The target was a probable chorismate pyruvate-lyase from Gammaproteobacteria.

Target sequence: MKKINKFLSKEPAWRPVEEWSPDELPPSVKDWLSESGSLTRRIKNNFAGEFGVQLQEQGHGQALPDDAKQLMIGPQGEAFIREVVLTVAGNPVVFARTTVPNASLQTLDKLTKLGNIPLGEVIFSYPDLQRPHLQVAKILIQDLSEHTAKMLGGDEHVWARRNTYKIEGCLFLVSEFFLPIMFEA

Starting minibinder sequence: GYEGMLEYYQGLLAELQAALDATDDPRMKRILKRQIQYVLAIIQVLEYILYLEENADNMSESEFEEDMQTAEAALEELIQMLEDNIAKNA

The predicted pose of the binder on its target:
């Protein structure tokens, strides 16, 4: 089976959050995806158990084609890539991918050194952080990697958000894939 | 055009890098690093604009116009940020 990263076999079909009707995107899910502050802090506040960050991959890579378009780099866009799994009590709850264009690396050097540090603890410390654009995707199980689909087991889907951030004119992008457990009340 | 702008900022990048290498003053290093950052971002957006122009035939007219307008606005903002920084530190 072809995959494009550790989580996906197909690029998400991103749409601006405001284009989703309540019949398509349940309000409770939209509320989570629209979190304007630290996702890490919100997870810690809403789930019992120890929060963790498990680094999956970090280093030079390529932006996914649609992410490259969003970042205004060519389709072969080289970028710094960081992929992590957020966990609660050792159980995966969110997969996250950060894409930083090479032109942004000097300003955003701290993002290349995070290791297991939650991204939110660093980016919200920048006083000039802008979040101009929130997009949402519904990812069907056949569009996940075989490994991720097997982990979820069954006919489930994953809700995702993509934020393009700007700090002092430098863009970077964070995609967060919320596993179904995030929305079980 | 945009090719000429790209050549100009590539030249400016080389000048700023040389100036950075020539100074031992930590304050001047910070200023130059910031200017280099803006120039690198400008170059990136210019390269993207040139890519859009080369690939216009592979895009719908509305997609090209929207993407080009977005990129041109970003370019204008970055150029203004660079000029403001240069003026502030002159």
């Amino acid at each position: 089976m072809k995959k494009i990263n550790k989580f996906l076999s197909k690029e998400p079909a991103w749409r601006p959050v405001e284009e989703w009707s309540p019949d398509e995107l349940p309000p409770s899910v939209k509320d989570w995806l629209s979190e304007s502050g630290s996702l890490t802090r919100r997870i810690k506040n809403n789930f019992a158990g120890e929060f963790g960050v498990q680094l999956q991959e970090q280093g030079h890579g390529q932006a996914l084609p649609d992410d490259a378009k969003q970042l205004m780099i060519g389709p072969q866009g080289e970028a710094f890539i960081r992929e992590v799994v957020l966990t609660v009590a050792g159980n995966p709850v969110v997969f996250a991918r950060t894409t930083v264009p090479n032109a942004s690396l000097q300003t955003l050097d701290k993002l290349t050194k995070l290791g297991n540090i939650p991204l939110g603890e660093v980016i919200f410390s920048y006083p000039d952080l802008q979040r101009p654009h929130l997009q949402v995707a519904k990812i069907l199980i056949q569009d996940l990697s075989e490994h991720t689909a097997k982990m979820l087991g069954g006919d489930e889907h994953v809700w995702a958000r993509r934020n393009t951030y700007k700090i002092e004119g430098c863009l970077f992008l964070v995609s967060e894939f919320f596993l179904p457990i995030m929305f079980e009340a | 055009g945009y090719e000429g702008m790209l050549e100009y900022y590539q030249g400016l990048l080389a000048e700023l890098q040389a100036a950075l290498d020539a100074t031992d003053d930590p304050r001047m290093k910070r200023i130059l690093k910031r200017q280099i950052q803006y120039v690198l971002a400008i170059i990136q957006v210019l390269e993207y604009i040139l890519y859009l122009e080369e690939n216009a035939d592979n895009m719908s007219e509305s997609e090209f116009e929207e993407d080009m307008q977005t990129a041109e606005a970003a370019l204008e903002e970055l150029i203004q940020m660079l000029e403001d920084n240069i003026a502030k530190n002159a």

Every structure and outcome here came from computational prediction, and none was confirmed by experiment.

Under p.Ala41Met, the interface with the target was predicted to become stronger. Ala41, on the binder's second helix, had only grazed the target's Ala103. Methionine reached far enough to pack against both Ala103 and Cys170, and the binder's Gln37 gained a hydrogen bond to the backbone of target Thr107. The longer, flexible side chain probably filled space that a methyl group had left open. This mutant became the template, the design on which further changes were made.

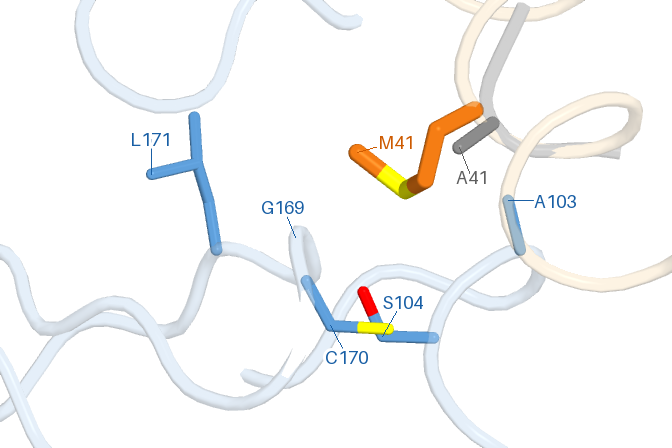
Close-up of p.Ala41Met, with the old side chain in gray, the new one in orange, and target residues including Ala103 and Cys170 in blue. Dashes in these pictures mark polar contacts in a single prediction; some don't hold up in repeat predictions, and the text doesn't count them.

Adding p.Tyr8Phe and p.Met41Asn together was expected to make binding tighter. Position 8, on the binder's first helix, had no steady contact with the target as either residue. At position 41, asparagine gave up methionine's packing and formed a hydrogen bond to the backbone of target Gly169. A small amide is a good partner for exposed backbone, which made this the likelier source of the gain, but neither change was tried alone. Both were carried into the template.

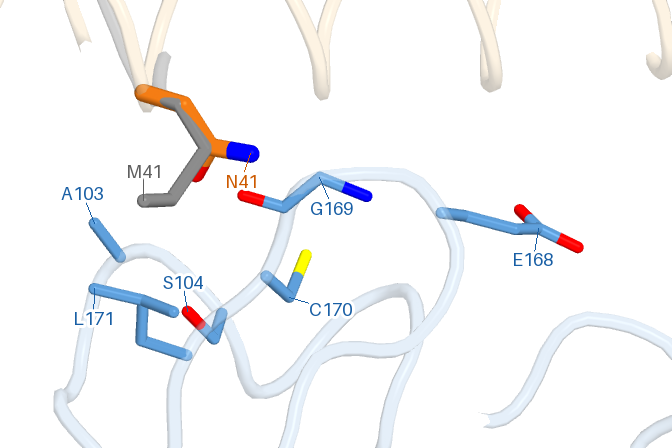
The p.Met41Asn change beside target Ala103, Ser104 and the stretch from Glu168 to Leu171.

The p.Gln44Asp mutant gave a large loss in predicted affinity. Gln44, on the binder's second helix, had hydrogen bonded to the backbone of target Leu71 and rested against Ile73 and Ala103. The shorter aspartate only brushed target Met72, Ile73 and Ala103. Elsewhere on the binder, Asn41 lost its backbone hydrogen bond and Tyr48 lost its packing on target Ile73. Aspartate has less reach and no amide donor, and its charge probably sat poorly beside these nonpolar residues.

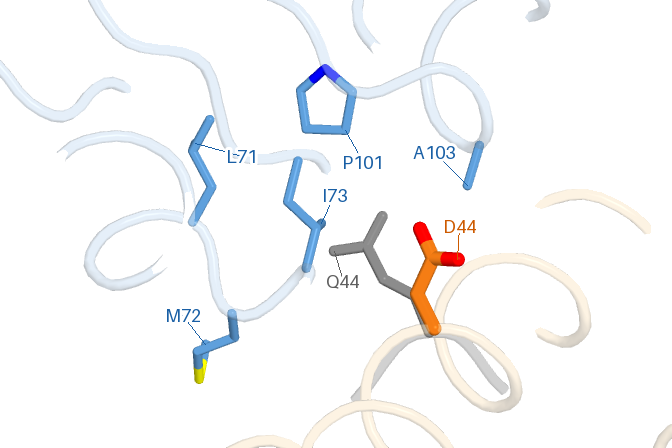
The p.Gln44Asp change with target Leu71, Met72, Ile73, Pro101 and Ala103.

With p.Asp67Tyr, the binder underperformed the template in the prediction. Asp67, on its third helix, had formed a salt bridge with target Lys69. The neutral tyrosine made only glancing contact with that lysine, and the salt bridge from binder Glu63 to Lys69 disappeared too. Lost charge pairing or an awkwardly placed ring could have contributed, and this mutant could not separate them.

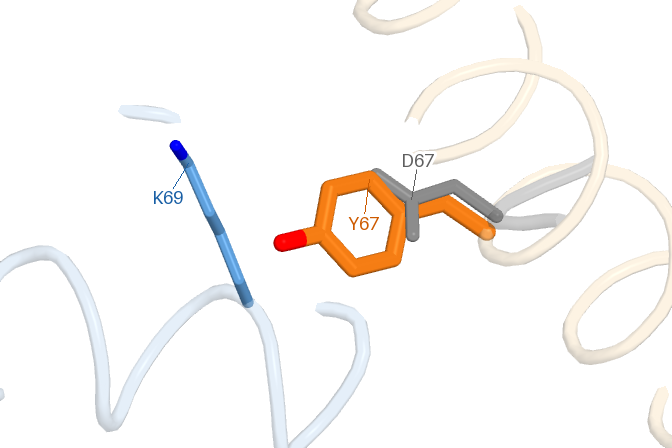
The p.Asp67Tyr change next to target Lys69.

With p.Asp67Pro on the binder, computed affinity roughly matched the template's. Proline also hardly reached target Lys69, and the salt bridges from binder positions 63 and 67 were again lost. That suggested the bridges were dispensable and that tyrosine's penalty had another source, perhaps its bulk. Proline usually strains a helix, but no net cost showed here. The template kept Asp67.

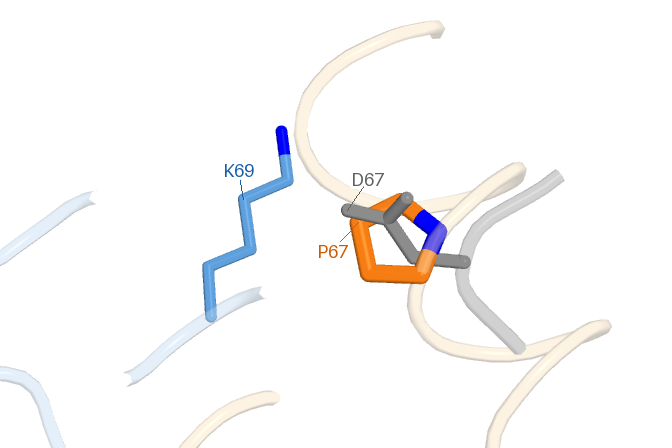
The p.Asp67Pro change next to target Lys69.

The p.Tyr48Ser mutant was predicted to bind far less strongly. Tyr48, on the binder's second helix, had laid its ring against target Met72 and Ile73. With serine there, the binder could not be placed on the target with confidence, so no new contacts could be read. A small polar side chain presumably could not cover this hydrophobic stretch of loop as the ring had.

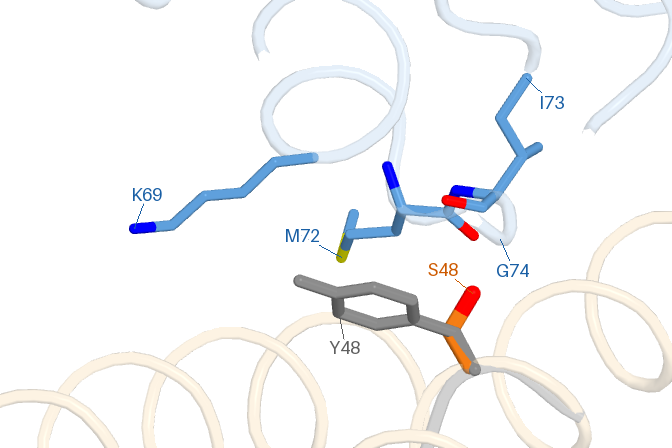
The p.Tyr48Ser mutant laid onto the earlier design's pose, with target Lys69, Met72, Ile73 and Gly74.

Under p.Gln44Tyr, the modelled interface became much weaker. Glutamine had fitted against target Ile73 and Ala103 while reaching the Leu71 backbone, whereas the tyrosine mutant had no reliable bound arrangement. A rigid aromatic ring may have been too large for a site occupied by a slender, flexible chain.

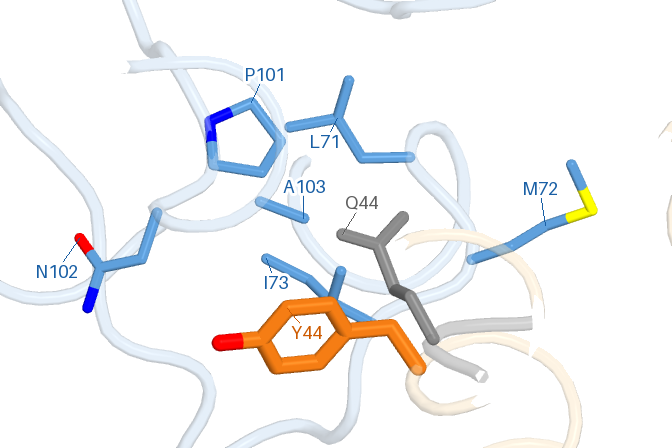
The p.Gln44Tyr change with target Leu71 to Ile73 and Pro101 to Ala103.

Adding p.Leu50Ile was expected to make binding essentially no different. Although position 50 lay on the binder's second helix, neither leucine nor isoleucine made lasting contact with the target. A neutral result was reasonable for an exchange of similar hydrophobic residues outside the contact surface, and Leu50 stayed.

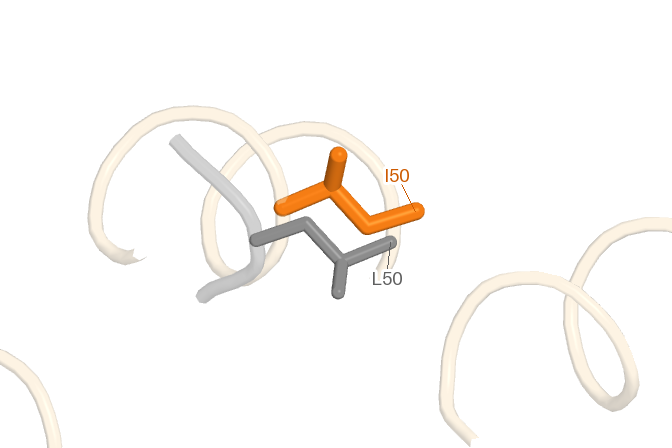
The p.Leu50Ile change, with no target residue close enough to be drawn.

The p.Lys33Asn mutant gave a large drop in predicted affinity. Lys33, on the binder's second helix, had used its own backbone to hydrogen bond with target Gln106. Asparagine bonded to the same residue through its side chain, so the contacts did not explain the size of the loss. Its lower helix propensity, or the removal of a positive charge, might have mattered.

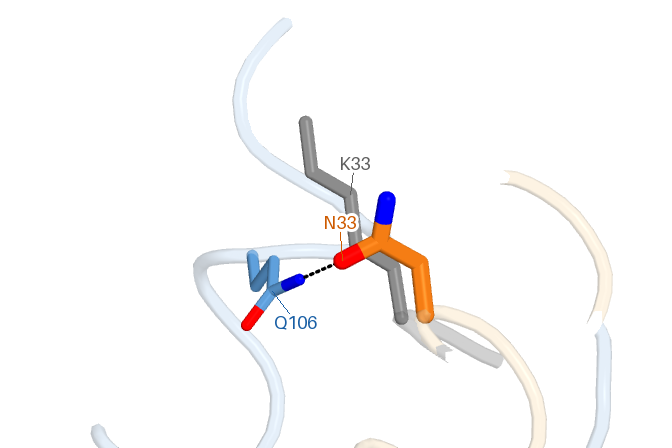
The p.Lys33Asn change beside target Gln106.

Carrying both p.Gln37Tyr and p.Gln44Leu, the binder was predicted to fall far short of the template. Gln37, on its second helix, had hydrogen bonded to the backbones of target Ala103 and Thr107 and to the Thr107 side chain, while nestling against Thr107 and Cys170. Binder Gln44 had engaged target Leu71, Ile73 and Ala103. With both amides replaced, no trustworthy pose emerged. Tyrosine probably could not reproduce that bonding geometry, and a leucine side chain cannot hydrogen bond, but the blame could not be divided between them.

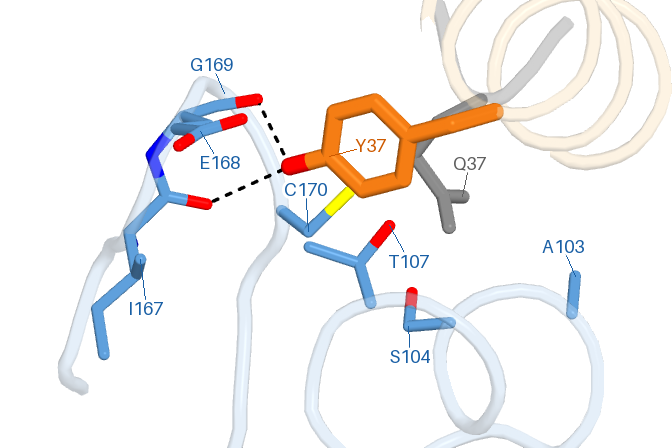
The p.Gln37Tyr change with target residues including Ala103, Thr107 and Cys170.

With p.Gln44Lys on the binder, computed affinity decreased relative to the template. Lysine kept the hydrogen bond to the target's Leu71 backbone and the packing against Ile73 and Ala103, but binder Asn41 lost its bond to target Gly169. A long, unbranched donor apparently imitated glutamine better than aspartate or tyrosine had, which would fit the milder penalty. Its extra length or charge may still have unsettled the neighbouring contact.

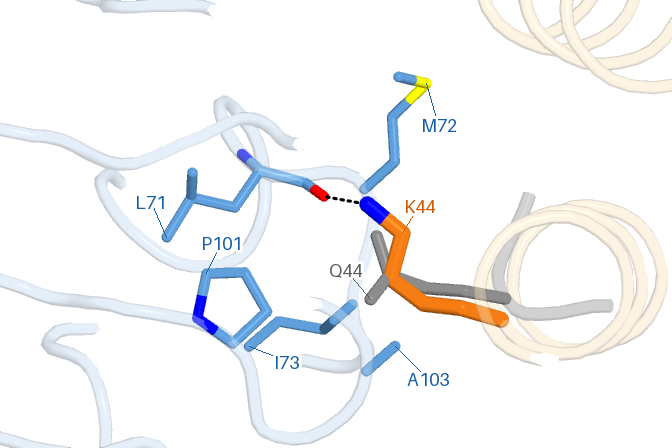
The p.Gln44Lys change with target Leu71, Met72, Ile73, Pro101 and Ala103.

The p.Gln44Trp mutant was expected to bind much less strongly. Glutamine's contacts with target Leu71, Ile73 and Ala103 gave way to a complex too uncertain to interpret. As with tyrosine, the simplest inference was that the site had no room for a large ring.

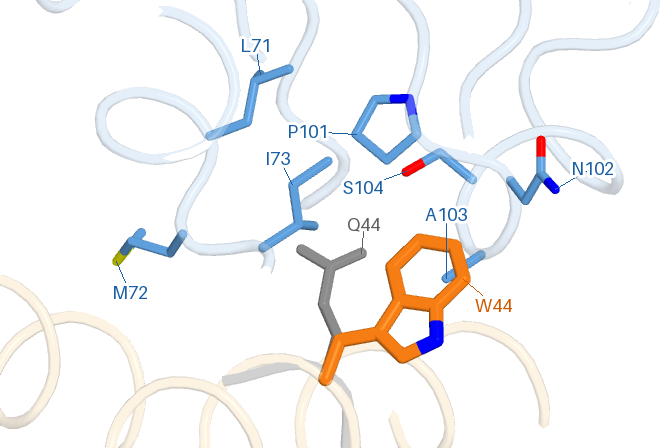
The p.Gln44Trp mutant laid onto the earlier design's pose, with target Leu71 to Ile73 and Pro101 to Ser104.

Under p.Ala74Arg, the interface was predicted to become stronger. Ala74, on the binder's third helix, had packed only against target Met72. Arginine kept that contact, extended to target Leu171 and hydrogen bonded to the backbone of target Gly169. It also brought a positive charge close to target Lys166, and binder Gln44 lost its bond to the target's Leu71 backbone. The packing of arginine's long stem and the bonding of its tip apparently outweighed those costs. Arg74 joined Phe8 and Asn41 in the template.

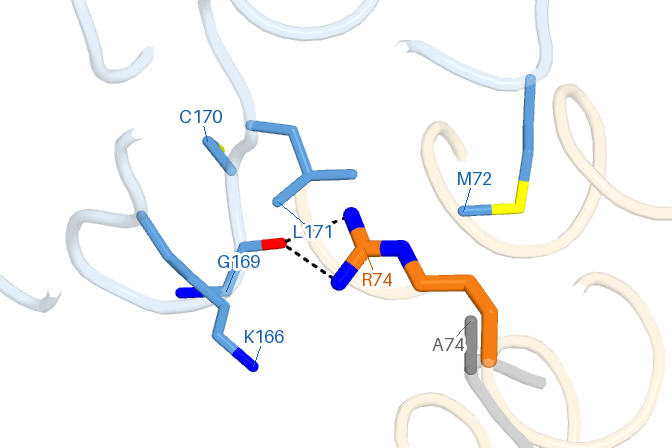
The p.Ala74Arg change with target Met72, Lys166, Gly169, Cys170 and Leu171.

Adding p.Gln37Leu and p.Tyr48Val was expected to make binding far weaker. Leucine still lay against target Thr107 and Cys170, and valine against target Met72 and Ile73, but all the hydrogen bonds from position 37 were gone. Their loss was a plausible cause, as was valine's smaller surface, and neither change was isolated. Merely keeping hydrophobic contact with the same partners did not seem to be enough.

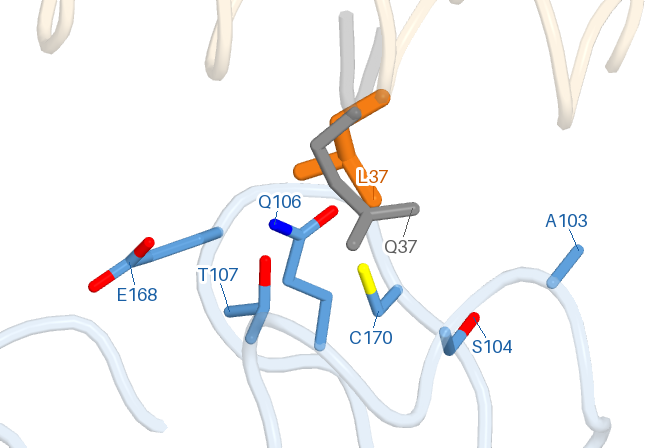
The p.Gln37Leu change with target residues including Ala103, Thr107 and Cys170.

With p.Gln37His on the binder, predicted affinity fell sharply relative to the template. Histidine retained the packing against target Thr107 and Cys170 and the hydrogen bond to the Thr107 side chain. It lost the bonds to the backbones of target Ala103 and Thr107 and reached the Glu168 backbone instead, while binder Leu40 gained packing on target Ala103. The new contacts did not compensate, which suggested that glutamine's particular backbone bonds were much of its value.

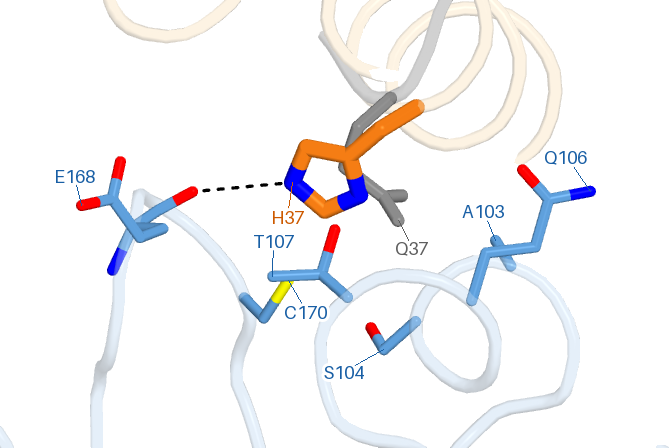
The p.Gln37His change with target residues including Ala103, Thr107, Glu168 and Cys170.

The p.Gln44Trp mutant, now made on the template containing Arg74, was predicted to bind far less strongly. Here Gln44 had only packed against target Ile73 and Ala103, yet tryptophan again left the binder without a dependable pose. With no hydrogen bond at that position to lose, size and shape were the likelier problem.

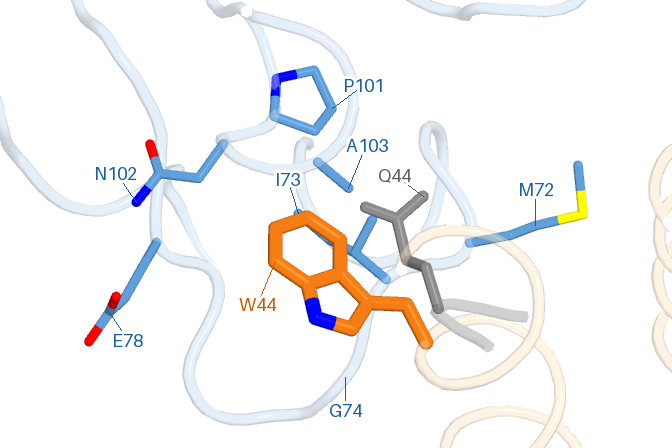
The p.Gln44Trp change with target residues including Met72, Ile73, Pro101 and Ala103.

The best design overall carried p.Tyr8Phe, p.Ala41Asn and p.Ala74Arg. It was predicted to bind far better than the starting design, and its interface was modelled with confidence.

Final sequence: GYEGMLEFYQGLLAELQAALDATDDPRMKRILKRQIQYVLNIIQVLEYILYLEENADNMSESEFEEDMQTAEARLEELIQMLEDNIAKNA

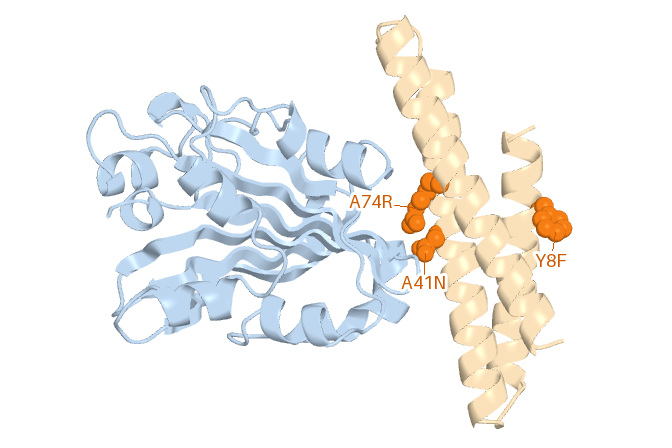
The whole final complex, with the target in pale blue, the binder in pale orange and the side chains that differ from the start as orange spheres.

Against this target, the predictions favored a second helix that paired amides with exposed target backbone: Gln37 with target Ala103 and Thr107, and Asn41 with target Gly169. Methionine also improved on alanine at position 41, and asparagine's further gain came only alongside Phe8. Farther along the binder, they favored a slim, neutral Gln44 against target Ile73 and Ala103, and the broad ring of Tyr48 over target Met72 and Ile73. On the third helix, they preferred a long Arg74 that reached target Met72, Leu171 and the Gly169 backbone.

The final model also had salt bridges from binder Arg34 and Glu77 to target Glu168 and Lys166, and packing from binder Tyr51, Thr70 and Met81, but those positions were never varied. The salt bridges to target Lys69 appeared less important, and a conservative change at binder position 50 made little difference. The changes to avoid, by these predictions, were aromatic or charged residues at binder position 44, replacements for Gln37 that gave up its backbone bonds, serine at 48, asparagine at 33 and tyrosine at 67.